Designing an antibody Fv against a mycolyltransferase

The target was a mycolyltransferase from Mycobacteriaceae: MLSGAPTTVSAPGVGEVTLDGATAEAYQKAGGEAALGAPTAQPQQIGDGTAVAFTNGTIYSSPSTGAHVVRGEILRAYLAAGGPTGELGFPTGEQTESGGGPTVSGGGWTSPFQNGTVSWVNKGNGVFGATVSAK

The starting Fv, numbered sequentially along each chain, was: VH: QVQLQQPGAELVKPGASVKLSCKASGYTFVLGIMNWVKQRPGQGLEWIGNIITALGEIHYNEKFKNKATLTVDTSSSTAYMQLSSLTSDDSAVYYCANRWGRPLYWGQGTLVTVSA VL: DIVMTQAAPSVPVTPGESVSISCRSSKSVVDDNVITLRYWFLQRPGQSPQLLIYRVSNRASGVPDRFSGSGSGTAFTLRISRVEAEDVGVYYCLQEEDFIFTFGAGTKLELK

Co-folded model of the target and the binder:
């Protein structure tokens, strides 16, 4: 269990936001404000877990999964599929390159979730699409 | 249980504005996708727009983009829609509807009556 | 822009009959890299819409199993296998694509 200290961030239009230790650690590992921007809302409770939206992504945290960043087109597809209360559940890791990477047809990025994956995949000719695979 | 609470009715004068509220309770929260829908008496359902806080996005049906303004207050789990420059054509029931996970939840609606 | 067409504005029925209500989208759901969600709602007189079916064929909690949904491509269908008096009202289809809602115009189910 990670034990990072809570961190307070001042966010324009939101005020002071306190990130719990796991969320604060994930935020810094992702590159902090330079990478994710500032919070765009106060933290939201989702069962035992939390979500904190930032300019460039959202950090989802639960006791069973830890805190993980979902961003970009994967975040969009994740939310379209119902987000953390949908079939996929909470993220279990960060996005990684898959299928030979984004320059290869069939390659791209994949993010893991409790009950599946969301991928952003090169369909050929540089045209990308989202794929949601729930188990 | 997800519940969306809306005031039952608003009586307003032409030319005025009204701000309608939709308070979420249960697991449905502002990180869901909050939609607003208009229904004139005896008529069908018409989508006004939504707000998606996690993406920082607000989408409007083009028909309503100069009529409606959508906001949220995450601290109170309340979504708002302001309707401006009211005319009799704006008299309708206005629903909020939140997609949170799998199902789509509807509020009970607010009847807005625009009367001189 | 997507257009959702419910061809029948009303369907008269006798209790115990089976009926199908159709909805056609101007855009196919077969575009497999875009998440498209399809719903059916019942609105009884004086009430808010009630979810019946989501994701084409999944029944919402508390909805009797005589309601079923199916479809693919541009068309999807609500079937009510044994209509009861409480099923009277207006049935709307909805397609959500990229968070944008498009409603059908409704089909009124009437006894008799």
């Amino acid at each position: 269990m990670l034990s990072g200290a809570p961190t307070t961030v001042s966010a324009p239009g939101v005020g002071e936001v306190t990130l719990d230790g796991a969320t604060a650690e994930a935020y810094q590992k992702a590159g902090g404000e330079a990478a994710l921007g500032a919070p765009t809302a106060q933290p939201q409770q989702i069962g035992d877990g939390t979500a904190v939206a930032f300019t460039n992504g959202t950090i989802y945290s639960s006791p069973s999964t830890g805190a993980h960043v979902v961003r970009g087109e994967i975040l969009r597809a994740y939310l379209a599929a119902g987000g953390p209360t949908g079939e996929l559940g909470f993220p279990t890791g960060e996005q990684t390159e898959s299928g030979g990477g984004p320059t290869v047809s069939g390659g791209g990025w994949t993010s893991p979730f409790q009950n599946g994956t969301v991928s952003w995949v090169n369909k050929g000719n540089g045209v990308f699409g989202a794929t949601v695979s729930a188990k | 249980q997800v519940q969306l609470q809306q005031p039952g009715a608003e009586l307003v004068k032409p030319g005025a504005s009204v701000k309608l509220s939709c308070k979420a309770s249960g697991y449905t929260f502002v990180l869901g996708i909050m939609n607003w829908v208009k229904q004139r008496p005896g008529q069908g359902l018409e989508w006004i727009g939504n707000i998606i806080t996690a993406l920082g996005e607000i989408h409007y049906n083009e028909k309503f983009k100069n009529k409606a303004t959508l906001t949220v207050d995450t601290s109170s789990s309340t979504a708002y829609m302001q309707l401006s420059s009211l005319t009799s054509d704006d008299s309708a029931v206005y629903y909020c509807a939140n997609r949170w996970g799998r199902p789509l939840y509807w509020g009970q609606g607010t009847l807005v009556t625009v009367s001189a | 822009d997507i257009v959702m067409t419910q061809a029948a504005p009303s369907v008269p029925v006798t209790p115990g009959e089976s009926v199908s209500i159709s909805c056609r989208s101007s855009k196919s759901v077969v575009d497999d890299n875009v998440i498209t969600l399809r719903y059916w709602f019942l609105q009884r007189p004086g009430q808010s819409p009630q979810l019946l079916i989501y994701r084409v064929s999944n029944r919402a909690s508390g909805v009797p199993d005589r309601f079923s949904g199916s479809g693919s491509g541009t068309a999807f269908t609500l079937r009510i296998s044994r209509v009861e008096a409480e099923d009277v009202g207006v049935y709307y289809c909805l397609q959500e694509e990229d968070f944008i809602f498009t409603f059908g115009a409704g089909t009124k189910l009437e006894l008799k």

All structures and binding effects described here were predicted by computation, and none was measured.

The first variant was heavy p.Phe29Tyr + light p.Phe99Arg. Heavy Phe29 in CDR-H1 had only grazed target Gln44, while light Phe99 in CDR-L3 had rested on the target's helical Arg76, Leu79 and Ala80. The pair was expected to weaken binding greatly. No reliable bound structure emerged, but replacing an aromatic ring with a positive charge beside target Arg76 was a plausible cause.

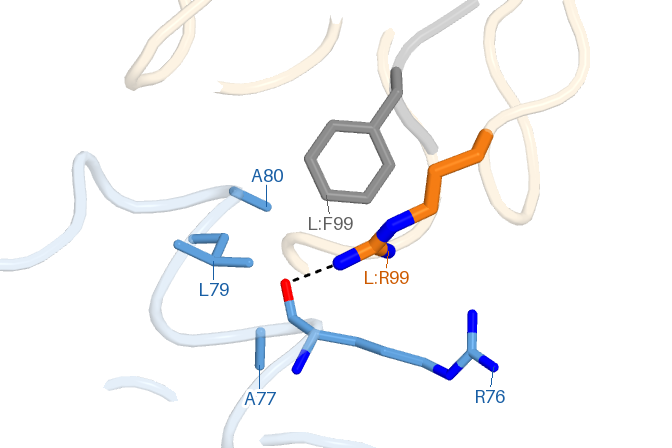
Light p.Phe99Arg beside target Arg76, Ala77, Leu79 and Ala80, with the old side chain gray, the new one orange and target residues blue. Each close-up shows one of several predicted models, with close polar atoms joined by dashes; only those that persist from model to model count as bonds in the text.

Light p.Val34Leu lengthened a CDR-L1 residue that had made no consistent target contact. The resulting binder was predicted to be far tighter than the starting design and became the running best. Leucine lay against target Val132 and Ala134, suggesting that one extra carbon brought this nonpolar strand surface within reach.

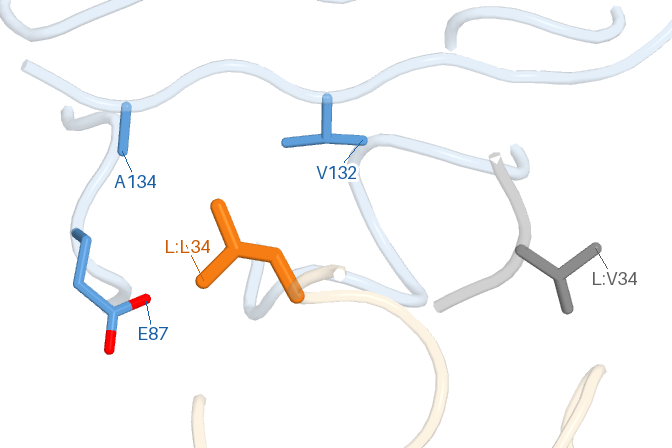
Light p.Val34Leu with target Glu87, Val132 and Ala134.

Heavy p.Arg102Leu removed a CDR-H3 arginine that had touched target Ala81 and Glu87, hydrogen-bonding to the backbone of the first and forming a salt bridge with the second. Taken on its own, the edit appeared binding-neutral in the model and was not kept. Leucine settled on target Gly82 and Gly86, where close packing may have offset the lost polar bonds.

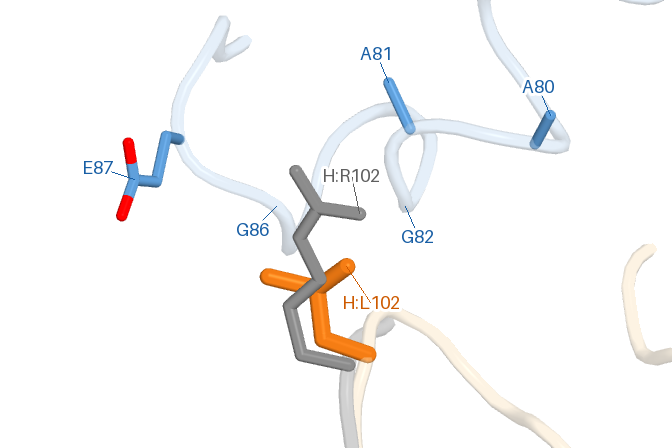
Heavy p.Arg102Leu with target Ala81, Gly82, Gly86 and Glu87.

Heavy p.Ala54Ser + heavy p.Glu57Phe altered CDR-H2, where the alanine had brushed target Thr58, Leu75 and Leu79 and the glutamate had formed a salt bridge with target Arg76. The variant was predicted to lose much of its affinity and could not be placed on the target with confidence. Losing the charge pair was a likely reason, although a hydroxyl near the target leucines may have contributed.

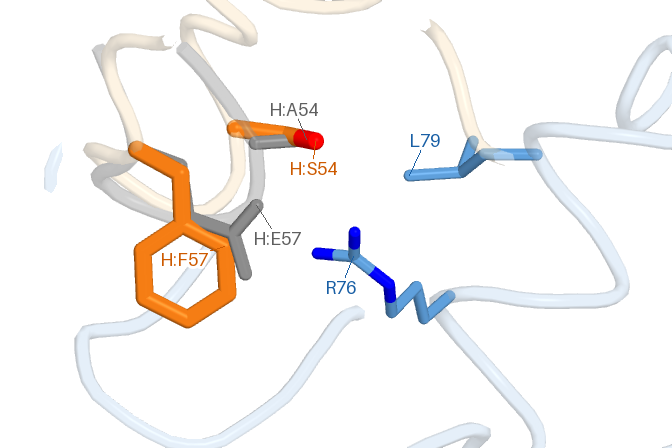
Heavy p.Ala54Ser + heavy p.Glu57Phe with target Arg76 and Leu79.

Heavy p.Arg99Trp + light p.Asp98Trp + light p.Phe99Gln changed CDR-H3 and CDR-L3. Heavy Arg99 had hydrogen-bonded to the backbone of target Leu79 and Ala80, light Asp98 had paired with target Arg76, and light Phe99 had covered those same target residues. In the prediction, the variant performed far worse than the running best. It gave no trustworthy complex, and with hydrogen bonding, charge and packing all disturbed, no single edit could be blamed.

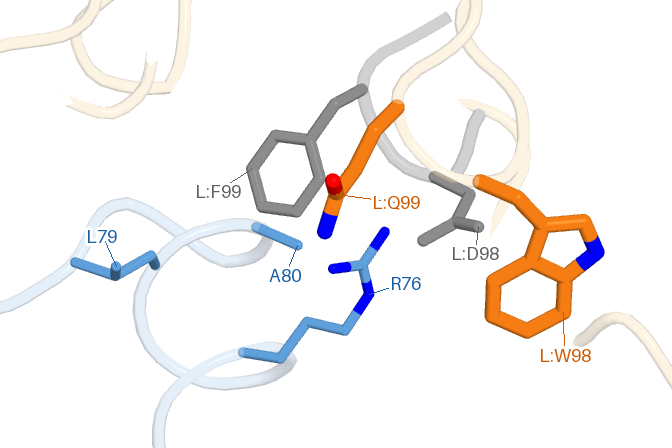
Light p.Asp98Trp + light p.Phe99Gln with target Arg76, Leu79 and Ala80.

Heavy p.Ala54Pro + heavy p.Leu55Met replaced the lightly engaged CDR-H2 alanine and its neighbour, which had lain against target Leu75, Arg76 and Leu79. The pair was expected to leave binding about as it was, and the running best stood. Proline met target Leu79, methionine kept the leucine's partners, and heavy His59 gained a hydrogen bond to target Arg76. Why these gains brought no benefit was unclear.

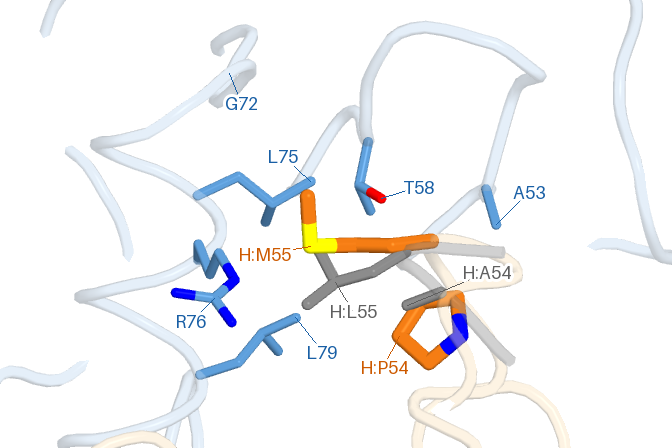
Heavy p.Ala54Pro + heavy p.Leu55Met with target Thr58, Leu75, Arg76 and Leu79.

Next came heavy p.Leu31Phe + heavy p.Arg102Leu + light p.Ile35Thr. Heavy Leu31 in CDR-H1 had touched target Ile46, heavy Arg102 had held target Ala81 and Glu87, and light Ile35 in CDR-L1 had sat on target Ala80, Ala81 and Val132. The resulting binder was computed to be tighter than the running best, and all three edits were carried forward.

Heavy Phe31 spread across target Gln44, Ala51, Val52, Ala53 and Thr58. Nearby, heavy Thr28 gained hydrogen bonding to target Gln44, and heavy Val30 reached target Ala53. Heavy Leu102 again met the target glycines, and light Thr35 kept the isoleucine's partners. A flat ring seated on the target's strands seemed the likeliest source of the gain, though no variant isolated it.

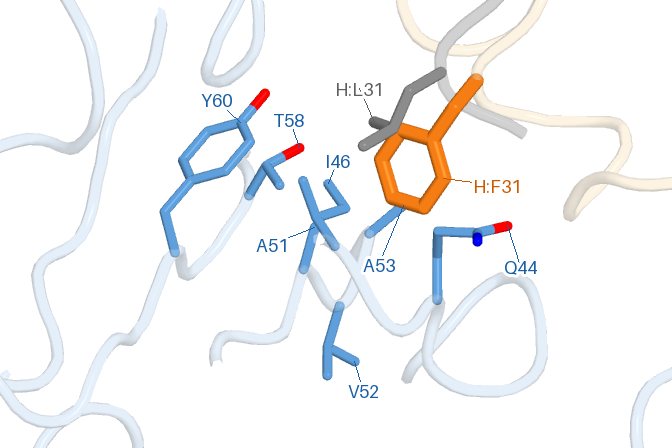
Heavy p.Leu31Phe with target Gln44, Ile46, Ala51, Val52, Ala53 and Thr58.

Heavy p.Glu57Asn put a shorter, neutral amide where glutamate had leaned on target Arg76 and paired with its charge. By itself, the edit appeared to disfavor predicted binding. Asparagine still hydrogen-bonded to that arginine, which suggested that a neutral bond could not replace the acid's charge and reach.

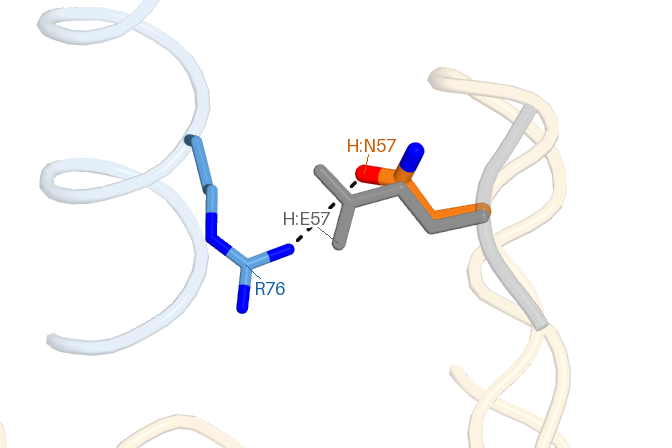
Heavy p.Glu57Asn with target Arg76.

Heavy p.Val30Phe + heavy p.Arg99Leu + light p.Thr35Leu spanned three loops. The valine had touched target Ala41 and Ala53, the arginine had bonded to the backbone of target Leu79 and Ala80, and the threonine had contacted target Ala80, Ala81 and Val132. The variant was predicted to lose affinity heavily. Heavy Phe30 kept the valine's partners, but heavy Leu99 found no lasting contact, light Leu35 lost target Ala81, and heavy Leu102 left target Gly82. Arginine suits the exposed carbonyls at a helix end, so its removal probably mattered, though the other edits may have shared the cost.

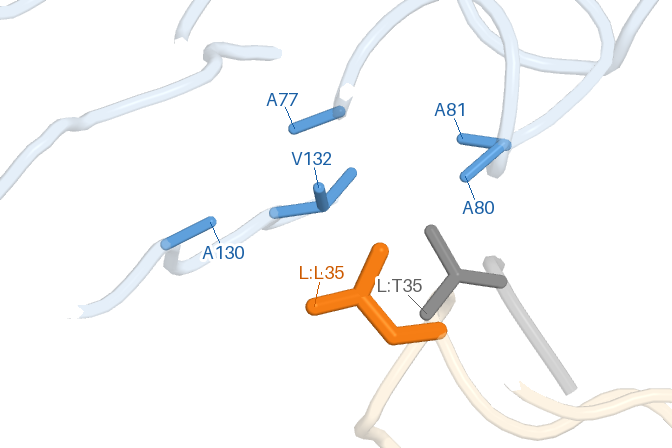
Light p.Thr35Leu with target Ala80, Ala81 and Val132.

Heavy p.Gly101Asp + light p.Phe99Asn replaced a CDR-H3 glycine that had skimmed target Gly82 and Thr85, along with the ring on target Arg76, Leu79 and Ala80. As modelled, the variant performed far worse than the running best. Aspartate stayed at the margin, and asparagine retained only target Ala80. Packing was also lost between heavy Leu55 and target Leu79, heavy Glu57 and target Arg76, and light Leu34 and target Ala134, while heavy Glu57 came near the like charge of target Glu73. The ring may have braced the wider interface, although the glycine edit could also have shifted it.

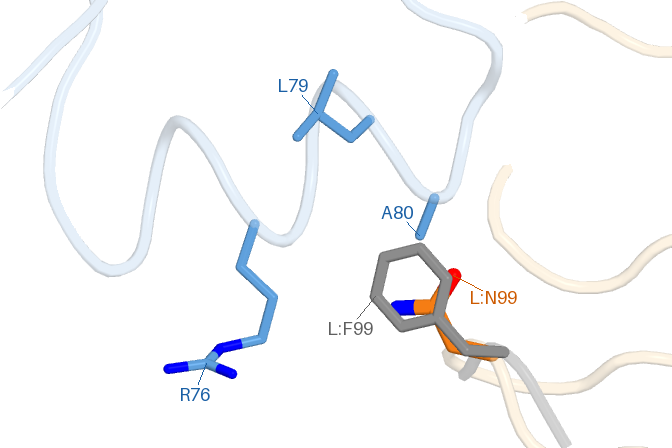
Light p.Phe99Asn with target Arg76, Leu79 and Ala80.

Heavy p.Gly101Tyr + heavy p.Leu102Arg enlarged the same glycine and restored arginine where leucine had covered target Gly82 and Gly86. The pair was expected to weaken binding. Tyrosine contacted target Ile46, Leu79, Gly83, Pro84 and Thr85, with a hydrogen bond to target Tyr60 and a backbone one to Thr85, which the arginine scarcely reached. Light Arg55 traded packing against target Glu87 for a bond to the target Thr85 backbone, and heavy Arg99 lost its bond to target Ala80. The tyrosine's new contacts may thus have come at the expense of better ones.

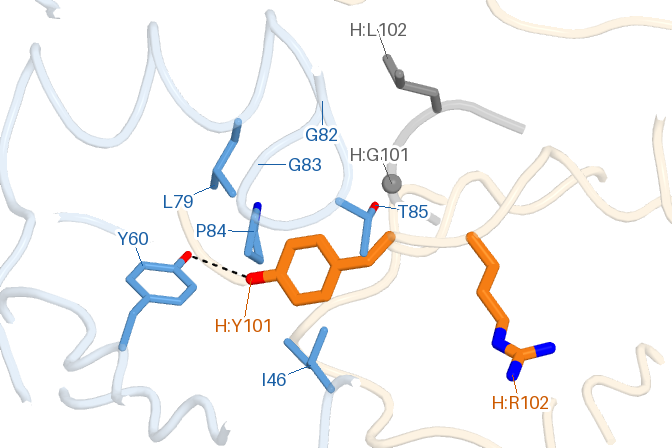
Heavy p.Gly101Tyr + heavy p.Leu102Arg with target Ile46, Tyr60, Leu79 and Gly82 through Thr85.

Heavy p.Val30Tyr placed a ring where valine had touched target Ala41 and Ala53. The variant was predicted to keep roughly the affinity of the running best and was not adopted. Tyrosine preserved those contacts and added a hydrogen bond to target Thr40, perhaps worth little more than the bonds to water it replaced.

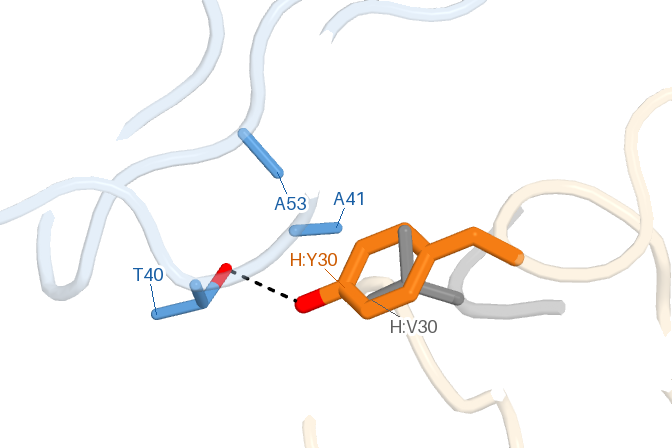
Heavy p.Val30Tyr with target Thr40, Ala41 and Ala53.

Heavy p.Ala54Leu + heavy p.Leu55Ile returned to CDR-H2, where the alanine now only grazed target Leu79 and the leucine lay on target Leu75, Arg76 and Leu79. Taken together, the edits appeared to favor binding in the model, and the variant became the running best. Heavy Leu54 reached target Ala53, Leu75 and Leu79, heavy Ile55 kept target Leu75 and Arg76, and heavy Val30 gave up target Ala53. The new leucine probably filled a nonpolar gap between strand and helix, though neither edit was tested alone.

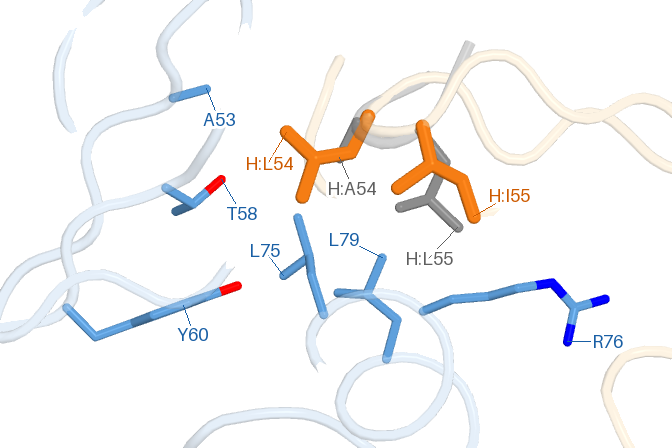
Heavy p.Ala54Leu + heavy p.Leu55Ile with target Ala53, Leu75, Arg76 and Leu79.

Heavy p.Glu57Trp + light p.Leu37Tyr replaced the heavy-chain acid paired with target Arg76 and a CDR-L1 leucine in faint contact with target Ala80. The resulting binder was predicted to be far looser than the running best, with no dependable bound arrangement. The lost salt bridge fitted the earlier results at heavy position 57, though crowding by either ring was also possible.

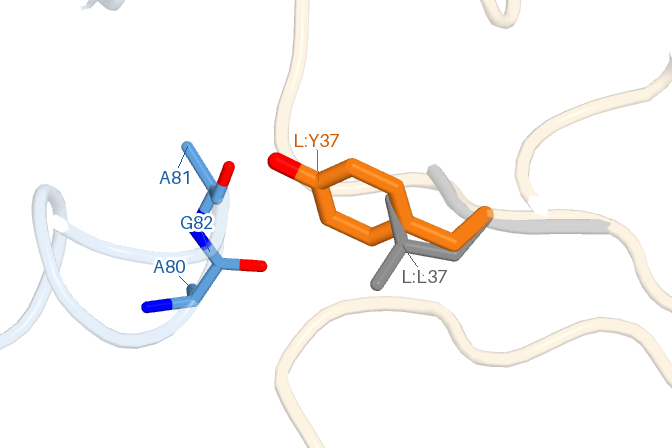
Light p.Leu37Tyr with target Ala80, Ala81 and Gly82.

Light p.Leu37Ile moved the branch point of that same side chain near target Ala80. On its own, the edit appeared neutral for predicted binding and was not kept. Isoleucine made equally faint contact, so the interface probably changed little.

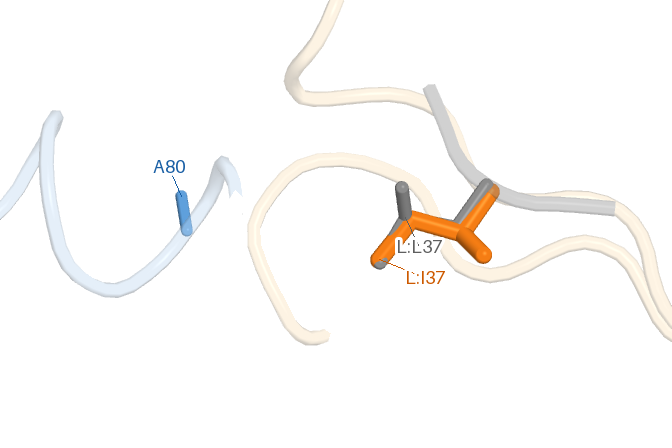
Light p.Leu37Ile with target Ala80.

The best design overall, predicted to bind far better than the start and with a confidently modelled interface, carried heavy p.Leu31Phe + heavy p.Ala54Leu + heavy p.Leu55Ile + heavy p.Arg102Leu + light p.Val34Leu + light p.Ile35Thr.

Its sequence was: VH: QVQLQQPGAELVKPGASVKLSCKASGYTFVFGIMNWVKQRPGQGLEWIGNIITLIGEIHYNEKFKNKATLTVDTSSSTAYMQLSSLTSDDSAVYYCANRWGLPLYWGQGTLVTVSA VL: DIVMTQAAPSVPVTPGESVSISCRSSKSVVDDNLTTLRYWFLQRPGQSPQLLIYRVSNRASGVPDRFSGSGSGTAFTLRISRVEAEDVGVYYCLQEEDFIFTFGAGTKLELK

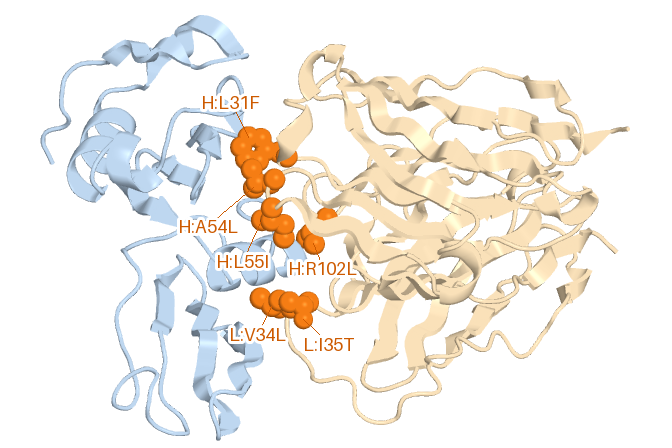
The whole final complex, with the target pale blue, the binder pale orange and side chains that differ from the start as orange spheres.

The predictions favored a binder built around the target helix from Leu75 to Ala81. Acids at heavy 57 and light 98 paired with target Arg76, an arginine at heavy 99 bonded to the helix backbone, and a phenylalanine at light 99 covered its face. Every variant that disturbed this group fared worse, although only heavy 57 was edited alone. Around it, the favored designs offered fitted nonpolar side chains: leucine at light 34 by target Val132, phenylalanine at heavy 31 on the strands, and leucine with isoleucine at heavy 54 and 55 by target Leu75.

Heavy 30 tolerated valine or tyrosine, heavy 102 arginine or leucine, and light 37 leucine or isoleucine. The predictions argued against removing the acids facing target Arg76 or putting polar residues at light 99 and, less certainly, against enlarging heavy Gly101. Added contacts were no guarantee of tighter predicted binding, especially where they disturbed the hold on the helix.